The target was a ribonucleoside-diphosphate reductase from a viral metagenome, possibly a single domain of it: MDALPRERLPHTREGVTRKLCLAGHEAYVTVNAYPDGRVGEMFMTLVGESGTEAQMYANAALQAASIALQYGAPLRSFVEHWRGTHADVCGFTGDTAMPSATGMLDLLAQWLQREWPEQASGASLPPPEREDNDGQSTD

The starting binder was a nanobody (VHH): QVQLQESGGGLVQPGGSLRLSCAASGFTISTATLRWYRQAPGEEREFVAFIQSVGGRINYADSVKGRFTISRDNGKNTLYLQMNSLKPEDTAVYFCVADTWDSPPSWGQGTQVTVSS

The site centred on two patches of the target: a loop containing P35, D36 and G37, and a stretch containing the helical residues E115, P117 and E118, which led into a tail around L125. It offered acidic side chains, proline rings and backbone groups available for hydrogen bonding. Residues are numbered sequentially along each chain, not by an antibody scheme. All structures and outcomes here are computed predictions that have not been tested experimentally. Each round edited the best design so far, called the parent sequence.

Round 1 made Q52V/N59Y in the binder's CDR2. Q52 had hydrogen-bonded to the backbone of target E115, and N59 to that of target P35. On this prediction, the pair would weaken binding. The variant could not be placed reliably on the target. Valine has no polar side-chain group and tyrosine is much longer than asparagine, so either could have disrupted a backbone bond, but their effects could not be separated.

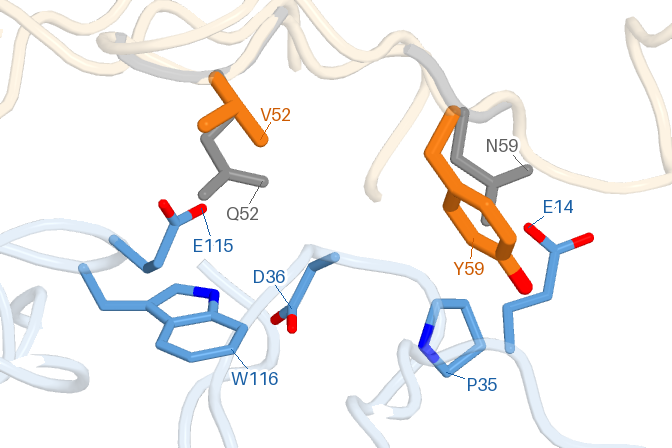
Q52V/N59Y laid onto the parent's pose near target E14, P35, D36, E115 and W116, with old side chains gray, new ones orange and target residues blue. Each close-up shows one of several predicted models, with close polar atoms joined by dashes; the text counts only contacts that most of the models share.

Round 2 made F50Y in CDR2, where the phenylalanine had rested against target P35, D36 and G37. The modelled interface bound better, and the edit entered the parent sequence. Y50 lay against the same residues, with no new hydrogen bond to explain the gain. Tyrosine keeps the flat ring, and its hydroxyl may have suited the polar surroundings of this loop.

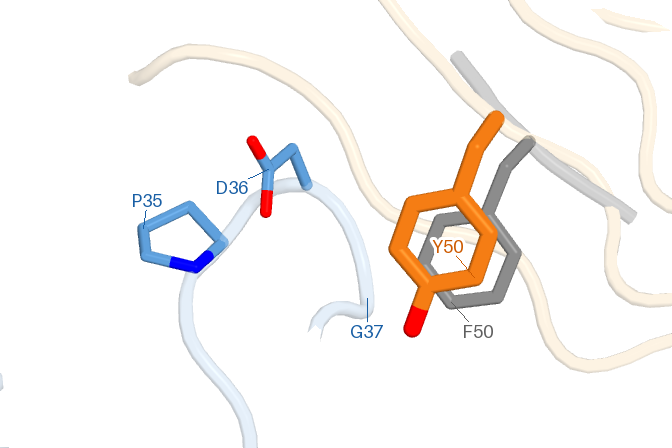
F50Y with target P35, D36 and G37.

Round 3 made S103L in CDR3, at a serine with no consistent contact with the target. The variant looked like neither a better nor a worse binder in the prediction, and the serine stayed. Although the pose shifted, leucine found no lasting partner either. A larger hydrophobic side chain presumably offered little with no target surface to cover.

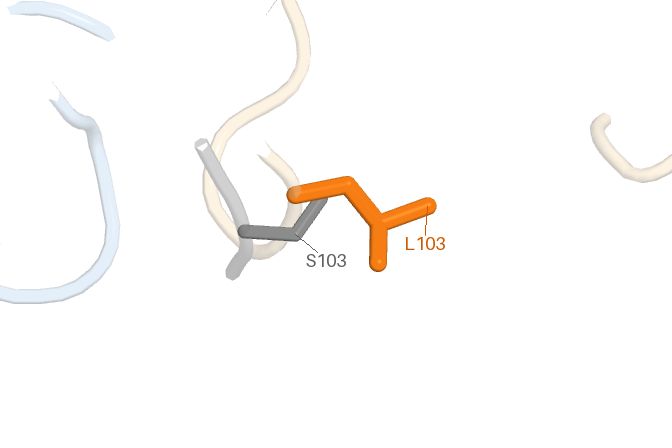
S103L, with no target residue close enough to be drawn.

Round 4 made S53A in CDR2, where the serine had hydrogen-bonded to target E118. The variant was predicted to be a far weaker binder than the parent sequence, and no dependable pose emerged. Alanine is serine without the hydroxyl, so this small edit suggested that the bond to the glutamate was an important anchor.

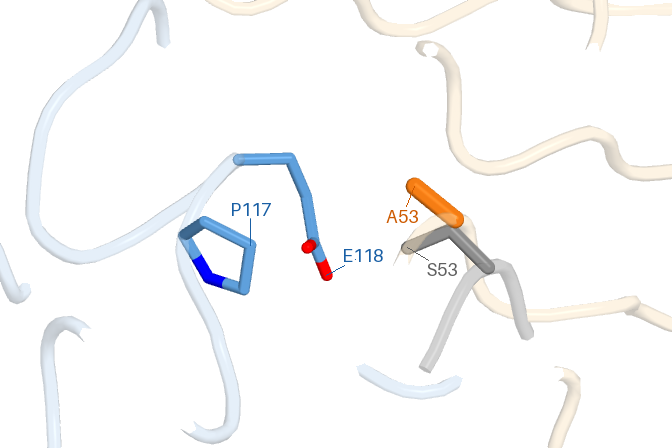
S53A with target P117 and E118.

Round 5 made R57Y in CDR2. In the parent sequence, the arginine formed a salt bridge with target E115. Against that parent, the variant ranked far lower for predicted binding, and its position on the target was uncertain. Tyrosine can donate a hydrogen bond but has no positive charge, which was probably what this acidic patch required.

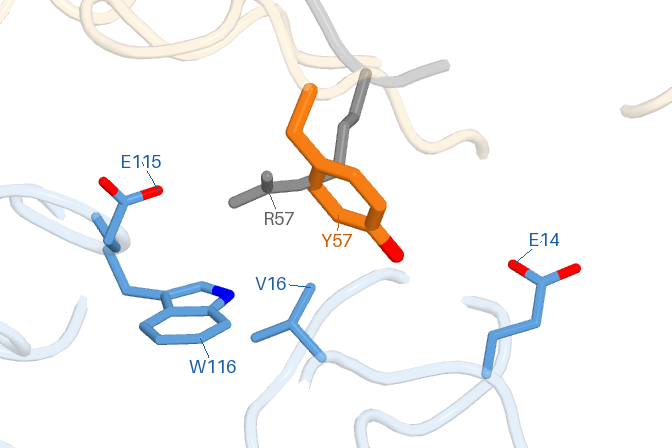
R57Y with target E14, V16, E115 and W116.

Round 6 made V54R in CDR2, replacing a valine that nestled against target E115 and P117. The edit was expected to make binding much weaker, and the model settled on no convincing complex. Arginine might seem a natural partner for E115, but this position apparently called for a compact, nonpolar side chain. A nearby opposite charge does not guarantee room for a salt bridge.

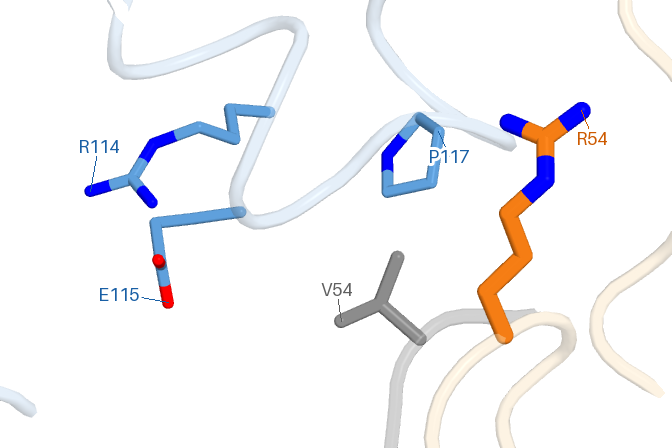
V54R with target R114, E115 and P117.

Round 7 made T100S in CDR3, where the threonine had only grazed target E118 and A123. The computed interface bound worse, with no trustworthy pose. Such light contacts did not readily explain the loss. Threonine's extra methyl group and branched shape may have helped hold the binder's loop in place.

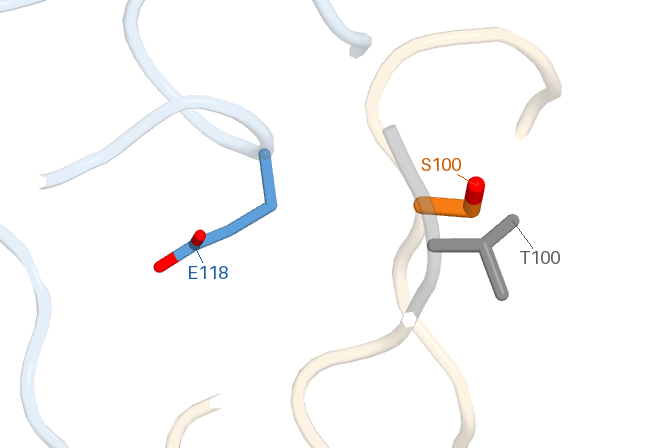
T100S with target E118.

Round 8 made D99G, also in CDR3, at an aspartate that lay against target E118. The variant looked like a far worse binder in the prediction, and its docking was unresolved. Two acidic residues would not ordinarily attract, so the aspartate probably contributed shape or support for CDR3. Glycine would both remove that side chain and loosen the backbone.

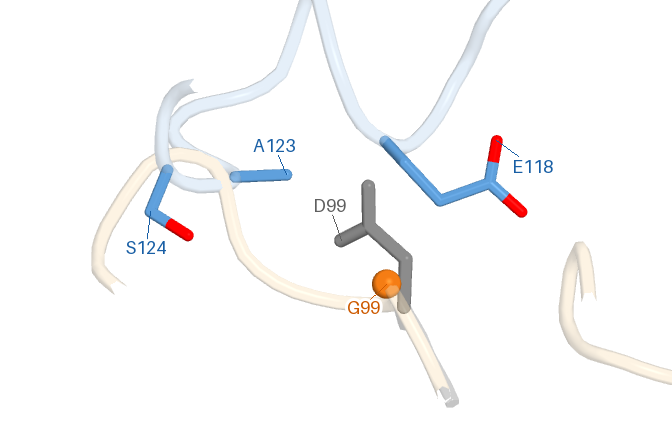
D99G laid onto the parent's pose near target E118, A123 and S124.

Round 9 made Y50Q, at the tyrosine covering target P35, D36 and G37. The variant was predicted to be a much weaker binder than the parent sequence, and it had no well-defined pose. Glutamine is polar but lacks the broad face shared by phenylalanine and tyrosine. That face seemed to be the main requirement here, with the hydroxyl a refinement.

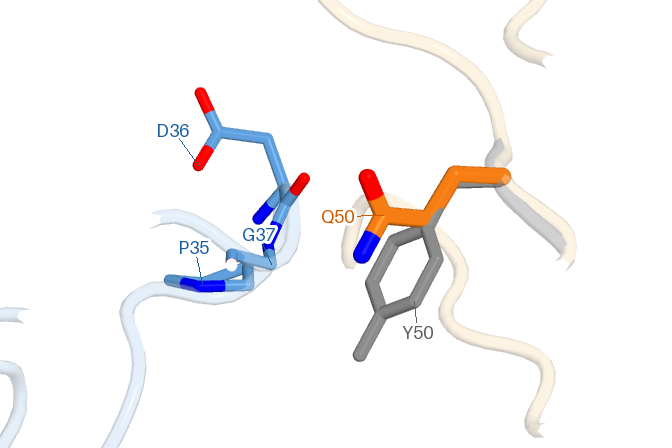
Y50Q laid onto the parent's pose near target P35, D36 and G37.

Round 10 made W101K in CDR3. In the parent sequence, the tryptophan brushed target P117, E118, S121, G122 and A123. The variant ranked higher for predicted binding and became the new parent. The pose shifted, and K101 settled against P117. Lysine's flexible hydrocarbon stem may have fitted the proline better than the bulky indole had. Its charge may also have suited the acidic neighbourhood, although no salt bridge appeared.

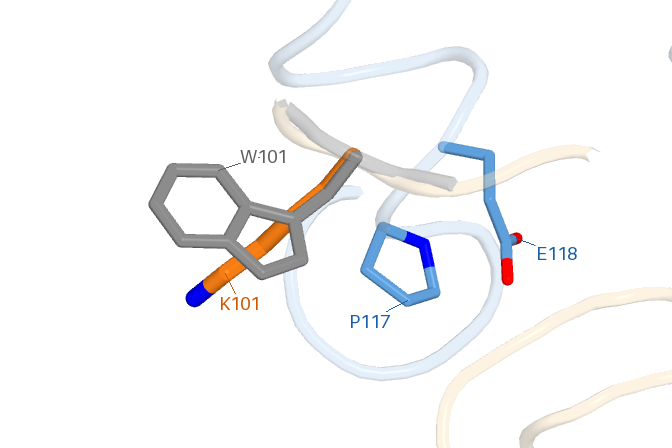
W101K with target P117 and E118, the old binder laid onto the new pose.

Round 11 made A32P in CDR1, where the alanine had made glancing contact with target E118. On this prediction, the edit would make binding far weaker. Proline also touched E118 only lightly, the pose moved, and binder R35 gained contact with target L125. These contacts did not account for the loss. Proline restricts the backbone, so it may have disturbed the neighbouring binder residue T33, which hydrogen-bonded to E118.

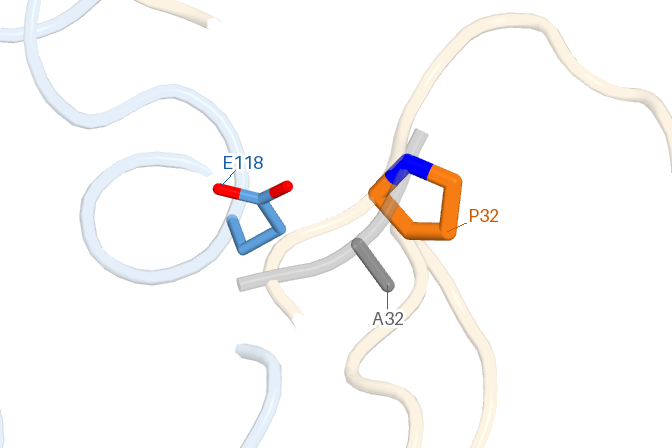
A32P with target E118.

Round 12 made G55R/T100I. G55, in CDR2, had no stable contact with the target, while T100 just reached target E118. The modelled interface bound better, and both edits were carried forward. In a shifted pose, R55 formed a salt bridge with target E115, and I100 still only skimmed E118. The new charge pair was the more obvious explanation, but neither edit was tried alone. Isoleucine also retained the branched shape that serine had lacked in round 7.

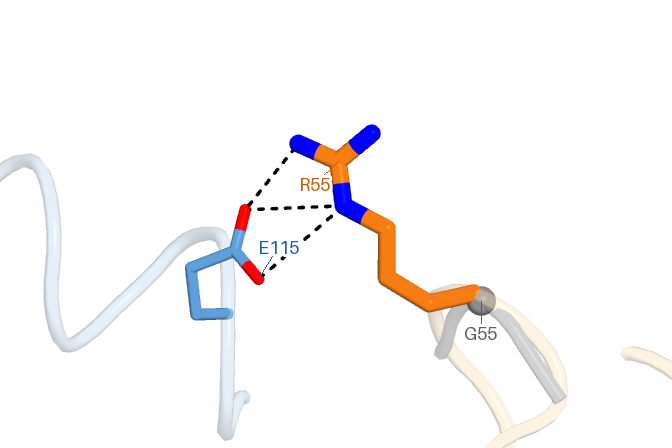
G55R with target E115.

Round 13 made T33I/Q52M. T33, in CDR1, had bonded to target E118 through both backbone and side-chain hydrogen bonds, and Q52 to the backbone of target E115. The variant looked like a much worse binder computationally, and no reliable arrangement was found. Both replacements roughly preserved size while removing a polar group, so lost hydrogen bonds were the likely cause. As in round 1, the share due to Q52 remained unknown.

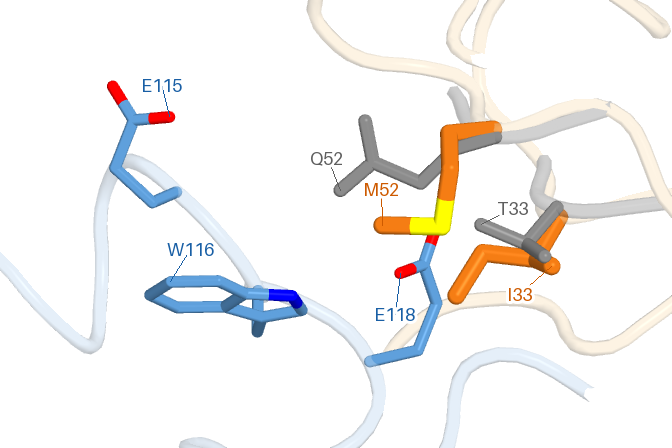
T33I/Q52M laid onto the parent's pose near target E115, W116 and E118.

Round 14 made V97F at the base of CDR3, where the valine had no regular contact with the target. The variant was predicted to be a weaker binder than the parent sequence. Phenylalanine gained no steady contact either, so the interface offered no direct explanation. The larger ring may have crowded neighbouring binder residues.

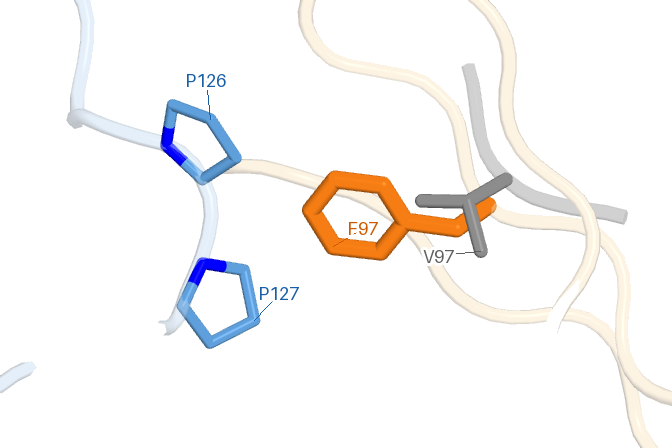
V97F with target P126 and P127.

Round 15 made R35V/N59M. Binder R35, in CDR1, had hydrogen-bonded to the backbone of target D36, and binder N59 to that of target P35. The variant ranked far below the parent sequence for predicted binding and could not be positioned with any certainty. Neither new side chain could donate a hydrogen bond, so the pair probably released the polar grip on this loop, though either edit might have dominated.

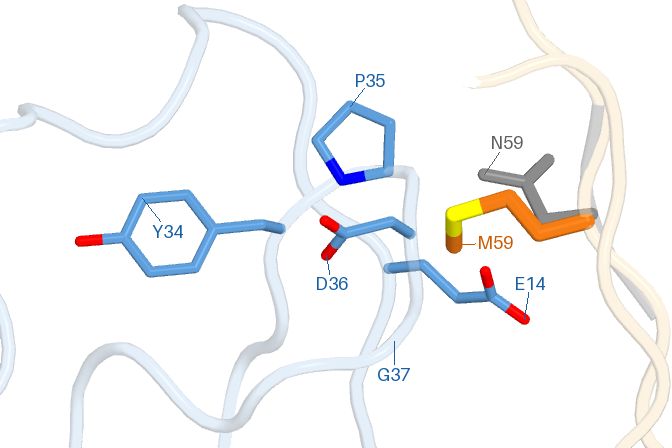
N59M laid onto the parent's pose near target E14, Y34, P35, D36 and G37.

Round 16 made V54H, again at the valine seated against target E115 and P117. The edit was expected to make binding weaker. The pose shifted, and histidine kept the contact with E115 but lost the one with P117. Together with V54R, this suggested that larger, more polar side chains fitted poorly beside the proline.

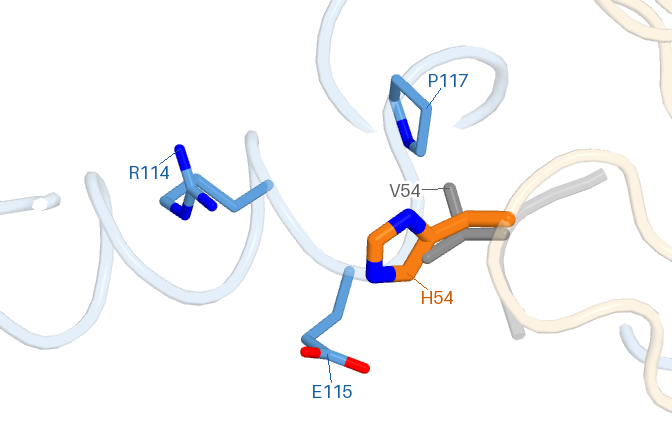
V54H with target R114, E115 and P117.

Round 17 made S53H, at the serine hydrogen-bonded to target E118. The computed interface bound worse, even though histidine also bonded to E118. The loss was less severe than with alanine, albeit from a different parent. The two results suggested that a hydrogen-bond donor mattered here and that a small one fitted best.

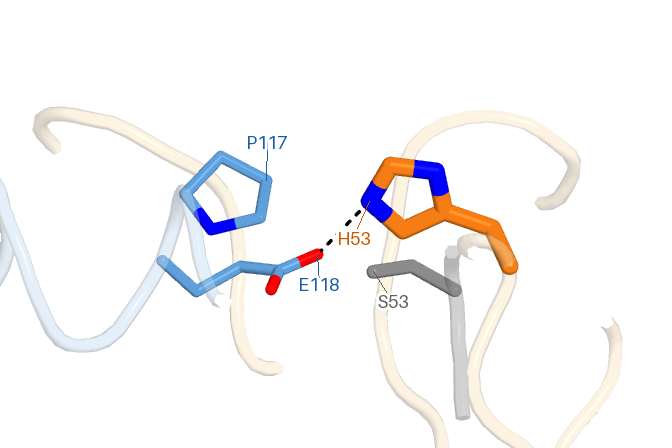
S53H with target P117 and E118.

Round 18 made Y50H, at the ring lying on target P35, D36 and G37. The variant looked like a far worse binder in the prediction, with no credible pose. Histidine is aromatic, but smaller and more polar than phenylalanine or tyrosine. Like glutamine, it probably gave the loop too little nonpolar surface.

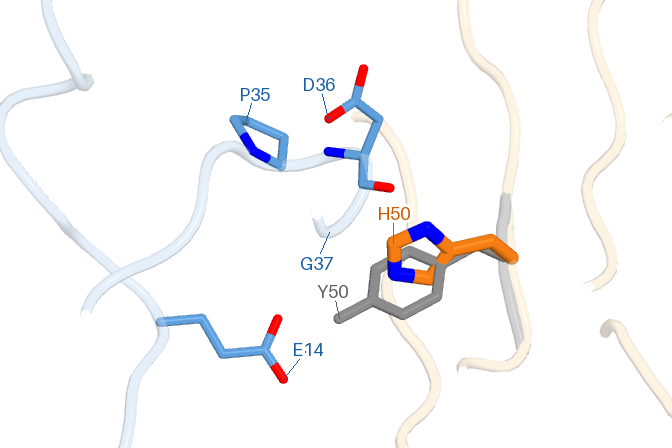
Y50H laid onto the parent's pose near target E14, P35, D36 and G37.

The best design overall came from round 12 and carried F50Y/G55R/T100I/W101K. It was predicted to bind far better than the starting nanobody, although its modelled interface was only moderately confident.

Its sequence was: QVQLQESGGGLVQPGGSLRLSCAASGFTISTATLRWYRQAPGEEREFVAYIQSVRGRINYADSVKGRFTISRDNGKNTLYLQMNSLKPEDTAVYFCVADIKDSPPSWGQGTQVTVSS

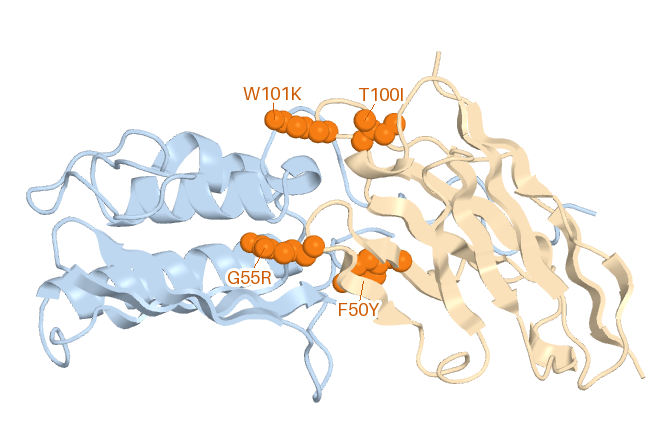
The whole final complex, with the target pale blue, the binder pale orange and side chains that differ from the start shown as orange spheres.

On the target's P35–G37 loop, the predictions favored a six-membered aromatic ring at binder position 50, preferably tyrosine, with binder F47 alongside and R35 and N59 bonding to the target backbone. Around target E115, they favored positive charge from binder R57 and probably R55, plus the backbone bond from Q52. Target E118 was best served by small hydroxyl side chains, binder T33 and S53, with D99 resting against it. Target P117 suited a compact valine at binder position 54 and lysine over tryptophan at 101. The evidence for T33, R35, Q52, R55, N59 and I100 came from paired edits and was therefore less specific. At the margin, binder E43 and W107 met target R130 and P127, but neither was varied.

The predictions argued against removing the polar anchors, enlarging binder positions 53 or 54, putting glutamine or histidine at 50, introducing proline at 32 or glycine at 99, and trimming 100 to serine. Extra hydrophobic bulk without a target partner, as at 97 and 103, brought no predicted gain.